# Fitting a nanobody to dihydrofolate reductase

The starting design is a 120-residue nanobody, modelled against a helix and nearby loops of dihydrofolate reductase from Myxococcia.

Target sequence: MRVSLIAAAASNGVIGLDGEIPWTLPDDQRFFRDQTSGHCIVIGRKTFDSIGKALPGRKNLVLSRRPHEPVADVEFFVDLPSAITWARDQAVAHCFIAGGEAIYREGLALADSIYLTRVDAEPEGDTRFPDIDEEIWECVDRRPHKIDARHAHTFAIETWARRI

Starting nanobody: QVQLVESGGGLVQAGGSLRLSCAASGSLSSINVVGWYRQAPGKQREVVATSYGTGVIEYADSVKGRFTISRDNDKNTVDLQMNNLKPEDTADYYCRARKVGPDLSSSSYWGQGTQVTVSS

Residues are numbered sequentially along each chain, not by an antibody scheme. The nanobody's CDR1 and CDR2 loops lie along the target's K46 to G52 stretch. CDR3 reaches the target's D18 to E20 loop and sets its L104 among the target's F32, T47, I51 and L55.

Every structure and binding outcome here is a computer prediction, not a measurement. Each step makes substitutions in the nanobody and is compared with the parent sequence, the best design up to that point.

## 1. What does V56R do?

V56R ranks about level with the parent sequence and is not kept. In CDR2, valine rests against the target's D49. Arginine preserves that contact and adds a salt bridge, but also brings its positive charge near the target's R66. The attraction and repulsion may cancel.

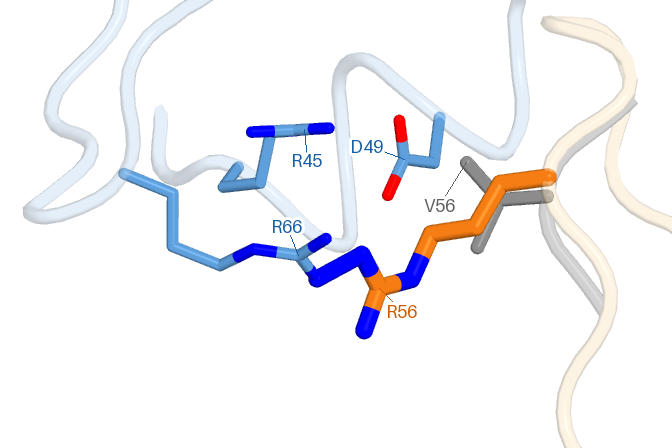
V56R beside the target's R45, D49 and R66, with the old side chain gray, the new one orange and target residues blue. Each close-up shows one of several predicted models, with close polar atoms joined by dashes; the text follows the consensus of the predictions, so the two can differ.

## 2. How does S106L fare?

S106L is predicted to be very harmful and is dropped. This CDR3 serine only grazes the target's G19, E20 and I21, yet with leucine the model cannot place the nanobody reliably. The small polar residue may help shape the loop, though its contacts offer no clear explanation.

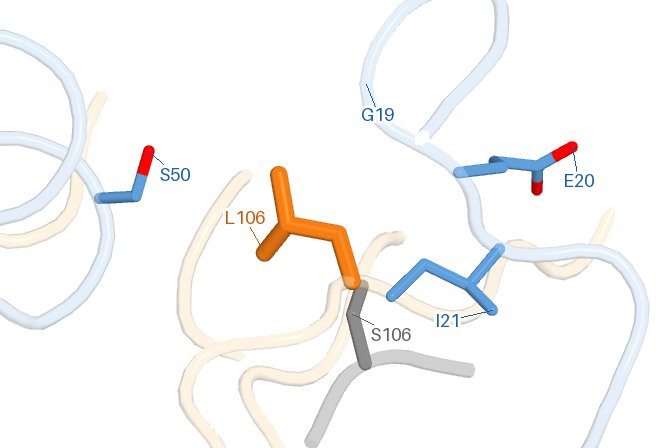
S106L with the target's G19, E20, I21 and S50.

## 3. What comes of Y52F and L104I?

The pair ranks worse, so the parent sequence stays. In CDR2, phenylalanine lacks tyrosine's hydroxyl but still meets the target's D49 and now also S50. In CDR3, isoleucine keeps leucine's contacts with the target's F32, T47 and L55 while losing I51. Either substitution could be responsible.

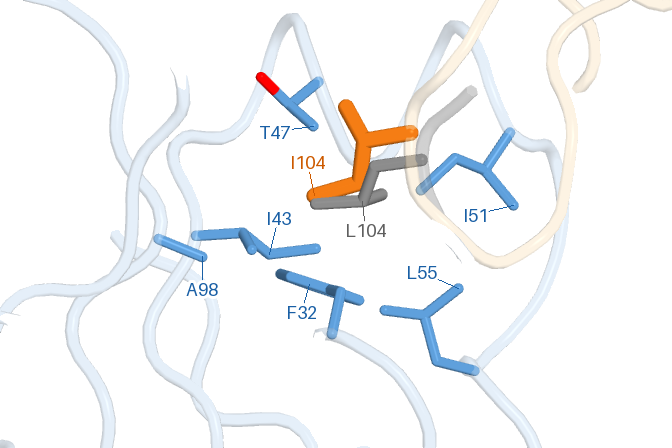
L104I among the target's F32, T47, I51 and L55.

## 4. What happens with Y52W and V56L?

Together they are computed to be strongly unfavorable and are discarded. Both CDR2 residues originally lean on the target's D49, and the variant has no dependable binding position. Enlarging two neighbors at once may crowd this surface.

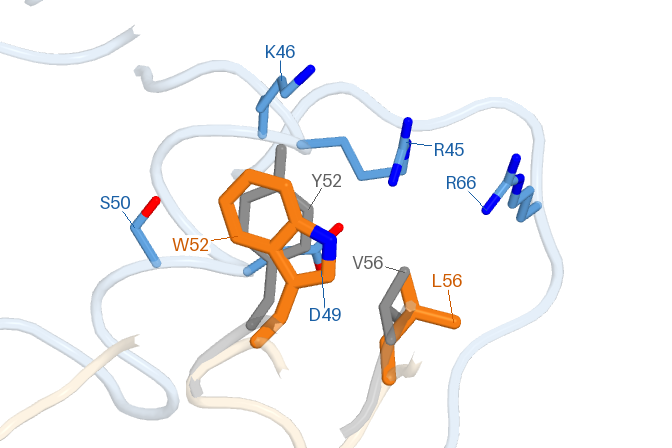
Y52W and V56L near the target's K46, D49 and S50.

## 5. Where do R98V and S106A lead?

This variant ranks far worse and is set aside, with its placement uncertain. In CDR3, R98 lies against the target's G19 and hydrogen-bonds to its backbone, which a valine side chain cannot do. Alanine also removes the hydroxyl of the lightly touching S106, so the two effects cannot be separated.

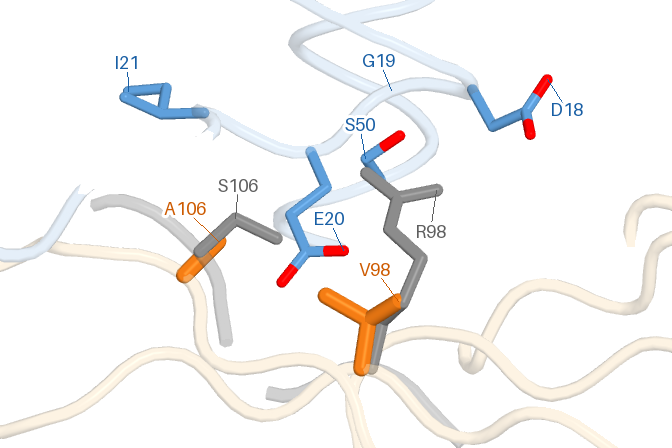
R98V and S106A, laid onto the earlier design's pose, by the target's D18, G19, E20 and I21.

## 6. What do V33Y and V100I do?

The predicted effect is severe harm, and neither is retained. V33 in CDR1 touches the target's S50, while V100 in CDR3 touches S50 and I51. The larger replacements yield no trustworthy arrangement, perhaps because there is little spare room here.

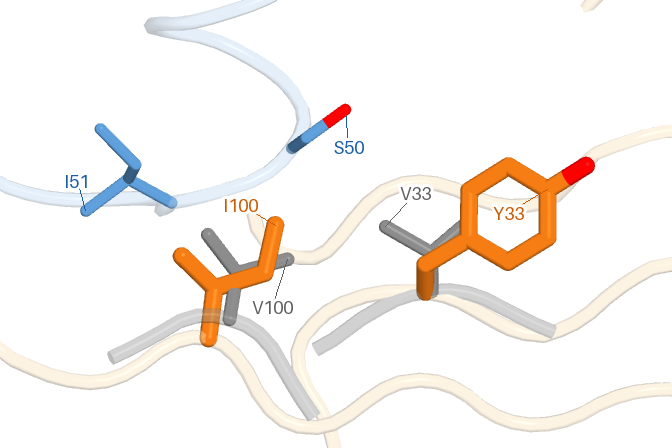
V33Y and V100I around the target's S50 and I51.

## 7. How do E58D and S105T fare?

The pair ranks better and becomes the parent sequence. In CDR2, glutamate forms a salt bridge with the target's K46, whereas the shorter aspartate pairs with the target's R45 and R66. In CDR3, serine only brushes the target's I21 and Q29, while threonine, with its extra methyl, settles against Q29.

Either improvement in fit could account for the gain. It comes despite lost contacts between the nanobody's N32, D103 and L104 and the target's I51, Q29 and F32, respectively.

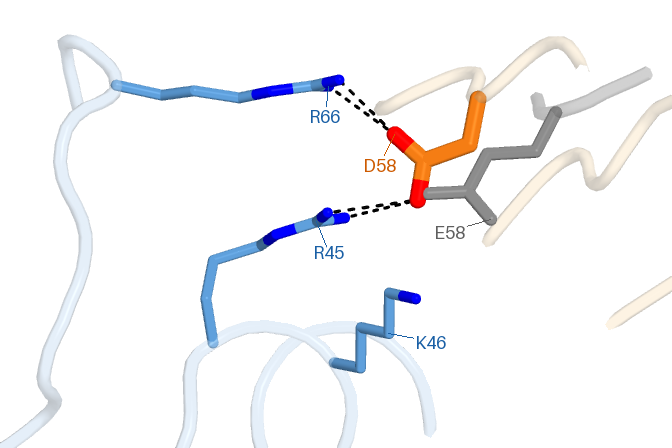
E58D with the target's R45, K46 and R66.

## 8. What comes of R98V and S108G?

These CDR3 substitutions are computed to be highly unfavorable and are not adopted. The model finds no convincing complex. Valine gives up R98's hydrogen bond to the target's G19, and glycine removes the hydroxyl that S108 offers to the target's E20. R98V has now featured in two steep declines, though never alone.

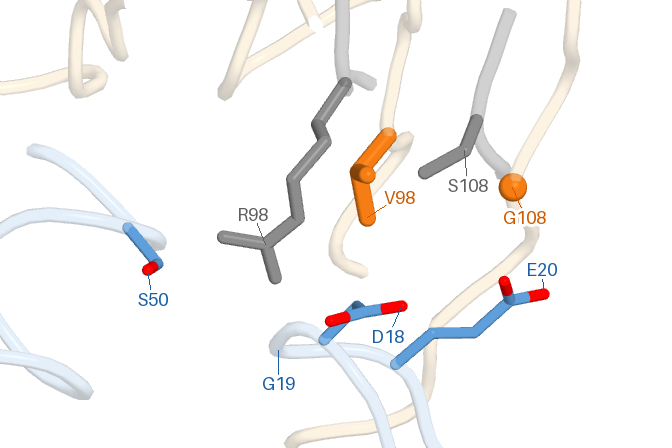
R98V and S108G near the target's D18, G19 and E20.

## 9. What happens with T54D and S107N?

The result ranks far below the parent sequence, which stands. T54 in CDR2 hydrogen-bonds to the target's D49 and touches G52, while S107 in CDR3 hardly reaches the target's E20. The variant's position is unresolved, but repulsion between the new aspartate and D49 is a plausible contributor.

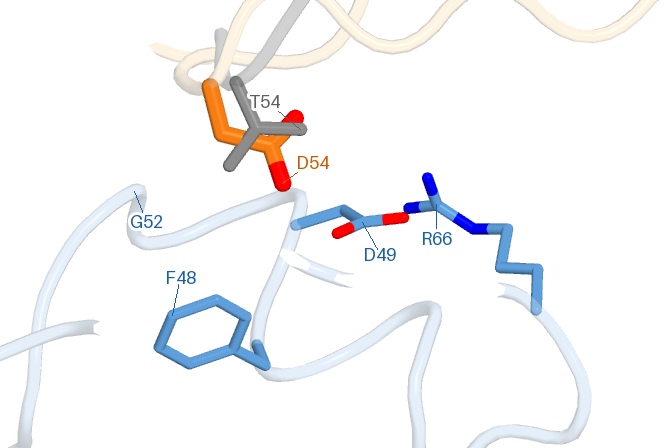
T54D beside the target's F48, D49 and G52.

## 10. What does R96H do?

R96H is predicted to be very harmful and is rejected. This CDR3 arginine lies against the target's D18, hydrogen-bonds to its backbone and forms a salt bridge with E20. Histidine, shorter and mostly neutral, only skims E20.

Salt bridges also vanish between the nanobody's R45 and the target's D18, and between the nanobody's D58 and the target's R45 and R66. New contacts elsewhere do not compensate. As the only substitution, R96H suggests that this acidic loop needs a long, positive partner.

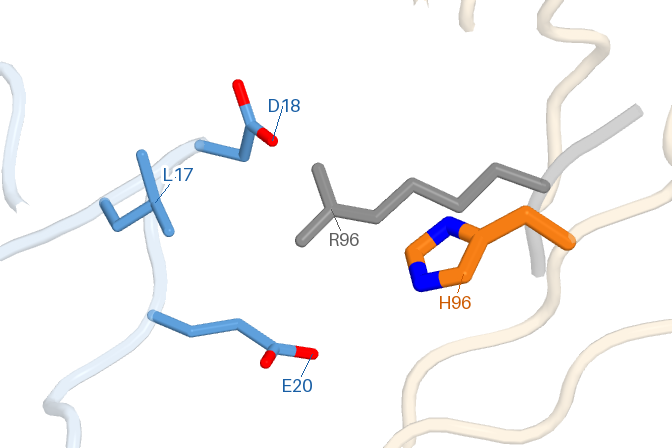
R96H facing the target's L17, D18 and E20.

## 11. Where do V56L and S106G lead?

They rank much worse and are left behind. Locally, little changes: leucine meets the target's D49 as valine does, and glycine stays at the fringe of the target's E20 as serine does. The nanobody's D58, however, loses its salt bridges to the target's R45 and R66. That indirect loss may matter more than the contacts gained elsewhere.

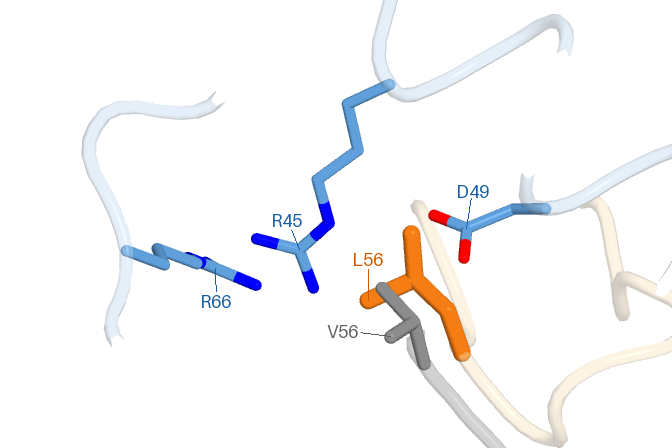
V56L near the target's R45, D49 and R66.

## 12. How does G53K fare?

G53K is computed to be favorable and joins the parent sequence. This CDR2 position keeps its backbone hydrogen bond to the target's D49, and lysine adds contact with the target's S50 and I51. With no new salt bridge, the benefit probably comes from covering surface that glycine leaves bare.

Elsewhere, the nanobody's D103 gains contact with the target's F32, while its T54 and V100 let go of the target's G52 and S50, respectively.

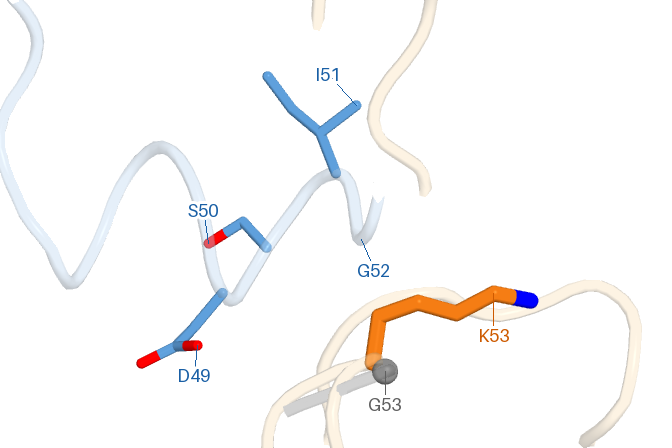
G53K along the target's D49, S50, I51 and G52.

## 13. What does K99R do?

K99R is predicted to be harmless but no real help, so lysine stays. Neither side chain makes lasting contact with the target from this CDR3 position. Exchanging one positive residue for another away from the interface would be expected to change little.

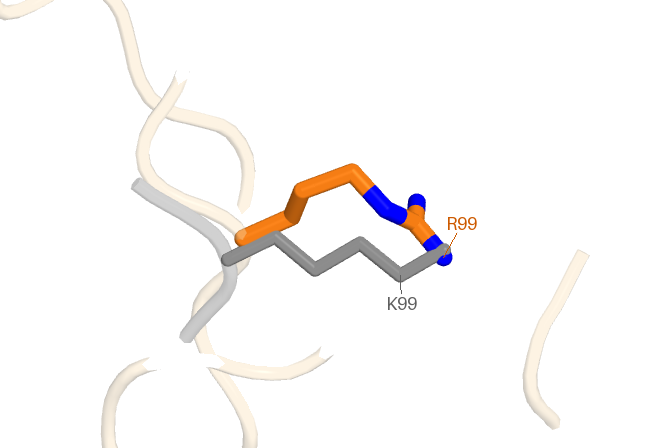
K99R, with no target residue close enough to draw.

## 14. What comes of L104I and S107T?

This CDR3 pair ranks better and is carried forward. Leucine touches the target's T47, I51 and L55, whereas isoleucine touches F32 and T47. Threonine preserves serine's backbone hydrogen bond to the target's E20. Nearby, the nanobody's V100 gains contact with the target's S50 and I51, and its S106 hydrogen-bonds to E20, though its D103 leaves the target's R33.

Both new side chains branch close to the backbone, which may steady the loop. Yet L104I was also part of the decline in step 3, so its value may depend on context, or S107T may supply the gain.

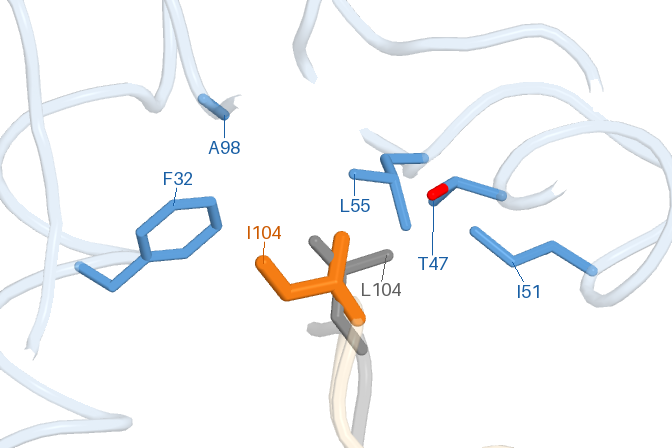
L104I among the target's F32, T47, I51 and L55.

## 15. What happens with T54G and S106G?

The combination is computed to be deeply unfavorable and is dropped, with no reliable binding arrangement. T54 in CDR2 sits against the target's F48 and D49 and hydrogen-bonds to D49, while S106 in CDR3 now bonds to the target's E20. Glycines remove both hydroxyls and may loosen both loops.

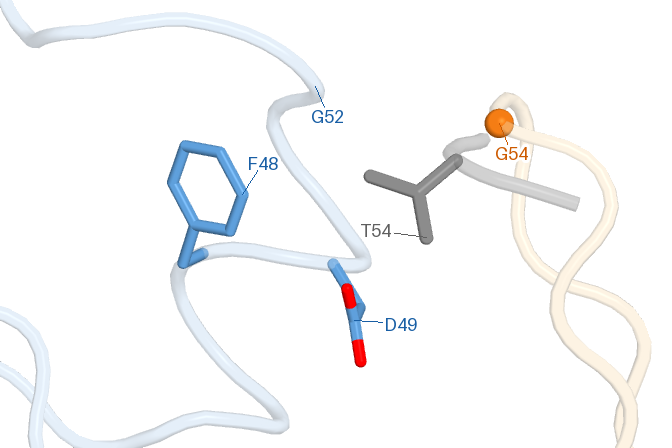
T54G, laid onto the earlier design's pose, beside the target's F48, D49 and G52.

## 16. How do K53P and D58E fare?

These CDR2 substitutions rank far worse, leaving the parent sequence unchanged. Proline touches the target's D49, S50 and G52, but it has no backbone NH, and lysine's backbone hydrogen bond to D49 is lost. Glutamate gives up aspartate's salt bridges to the target's R45 and R66 and only brushes K46. Either loss could contribute.

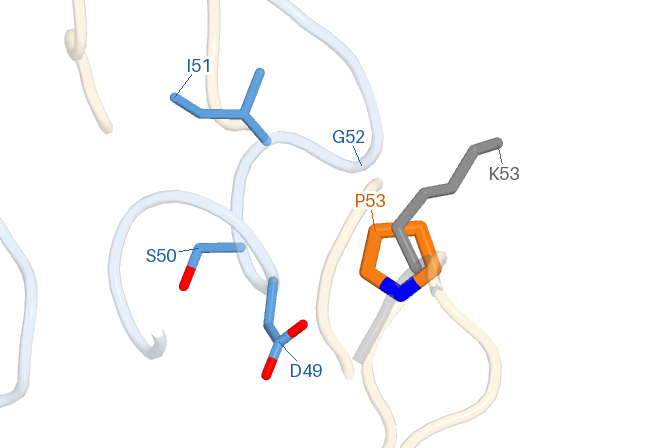
K53P along the target's D49, S50, I51 and G52.

## 17. Where do V56L and D58L lead?

The prediction for this CDR2 pair is substantial harm, and it is not kept. L56 rests on the target's D49 much as valine does. The uncharged L58 cannot pair with the target's R45 and R66 and scarcely reaches K46. The nanobody's S106 and T107 also lose their hydrogen bonds to the target's E20. Losing the charge is a likely cause, but every variant containing V56L has ranked far worse too.

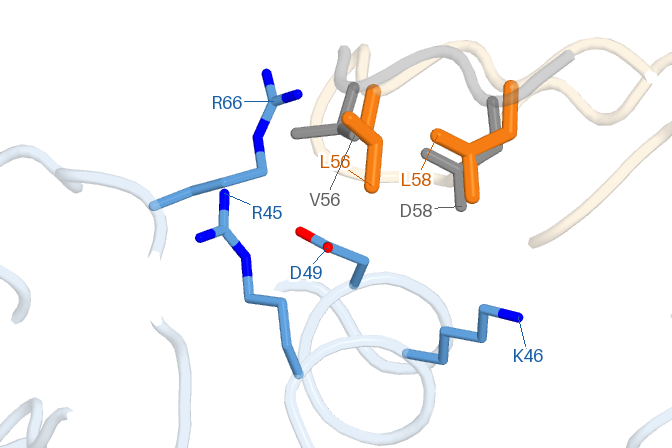
V56L and D58L near the target's R45, K46, D49 and R66.

## What this target wants from a binder

The best design comes from step 14 and carries G53K, E58D, L104I, S105T and S107T. It ranks far better than the start, with a confidently predicted interface.

Final nanobody: QVQLVESGGGLVQAGGSLRLSCAASGSLSSINVVGWYRQAPGKQREVVATSYKTGVIDYADSVKGRFTISRDNDKNTVDLQMNNLKPEDTADYYCRARKVGPDITSTSYWGQGTQVTVSS

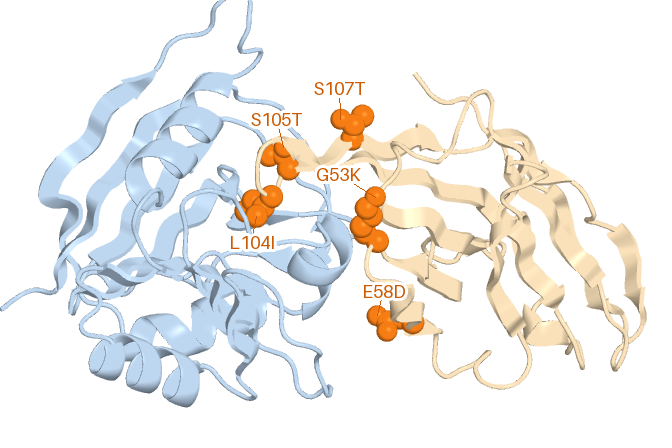
The final complex, with the target pale blue, the nanobody pale orange and side chains that differ from the start as orange spheres.

The predictions favor matching two oppositely charged patches. The nanobody's R96 gives the target's D18 and E20 a long, positive partner, and its D58 gives the target's R45 and R66 a short, negative one. The evidence is cleaner for R96, since position 58 never changes alone.

Around the target's D49, they favor intact backbone hydrogen bonds from the nanobody's positions 53 and 54, with a long side chain such as lysine at 53 and a small hydroxyl-bearing one at 54. In CDR3, the best design places a branched hydrophobic residue at 104 against the target's F32 and T47, threonine at 105 against Q29, and serine or threonine at 106 to 108 along E20.

The predictions argue most directly against R96H and S106L, and every variant that replaces S106, whether with something larger or smaller, ranks far worse. Paired substitutions also caution against losing the nanobody's R98 or T54, putting proline at 53, or introducing V33Y, Y52W, V56L or V100I, although their individual effects remain unresolved.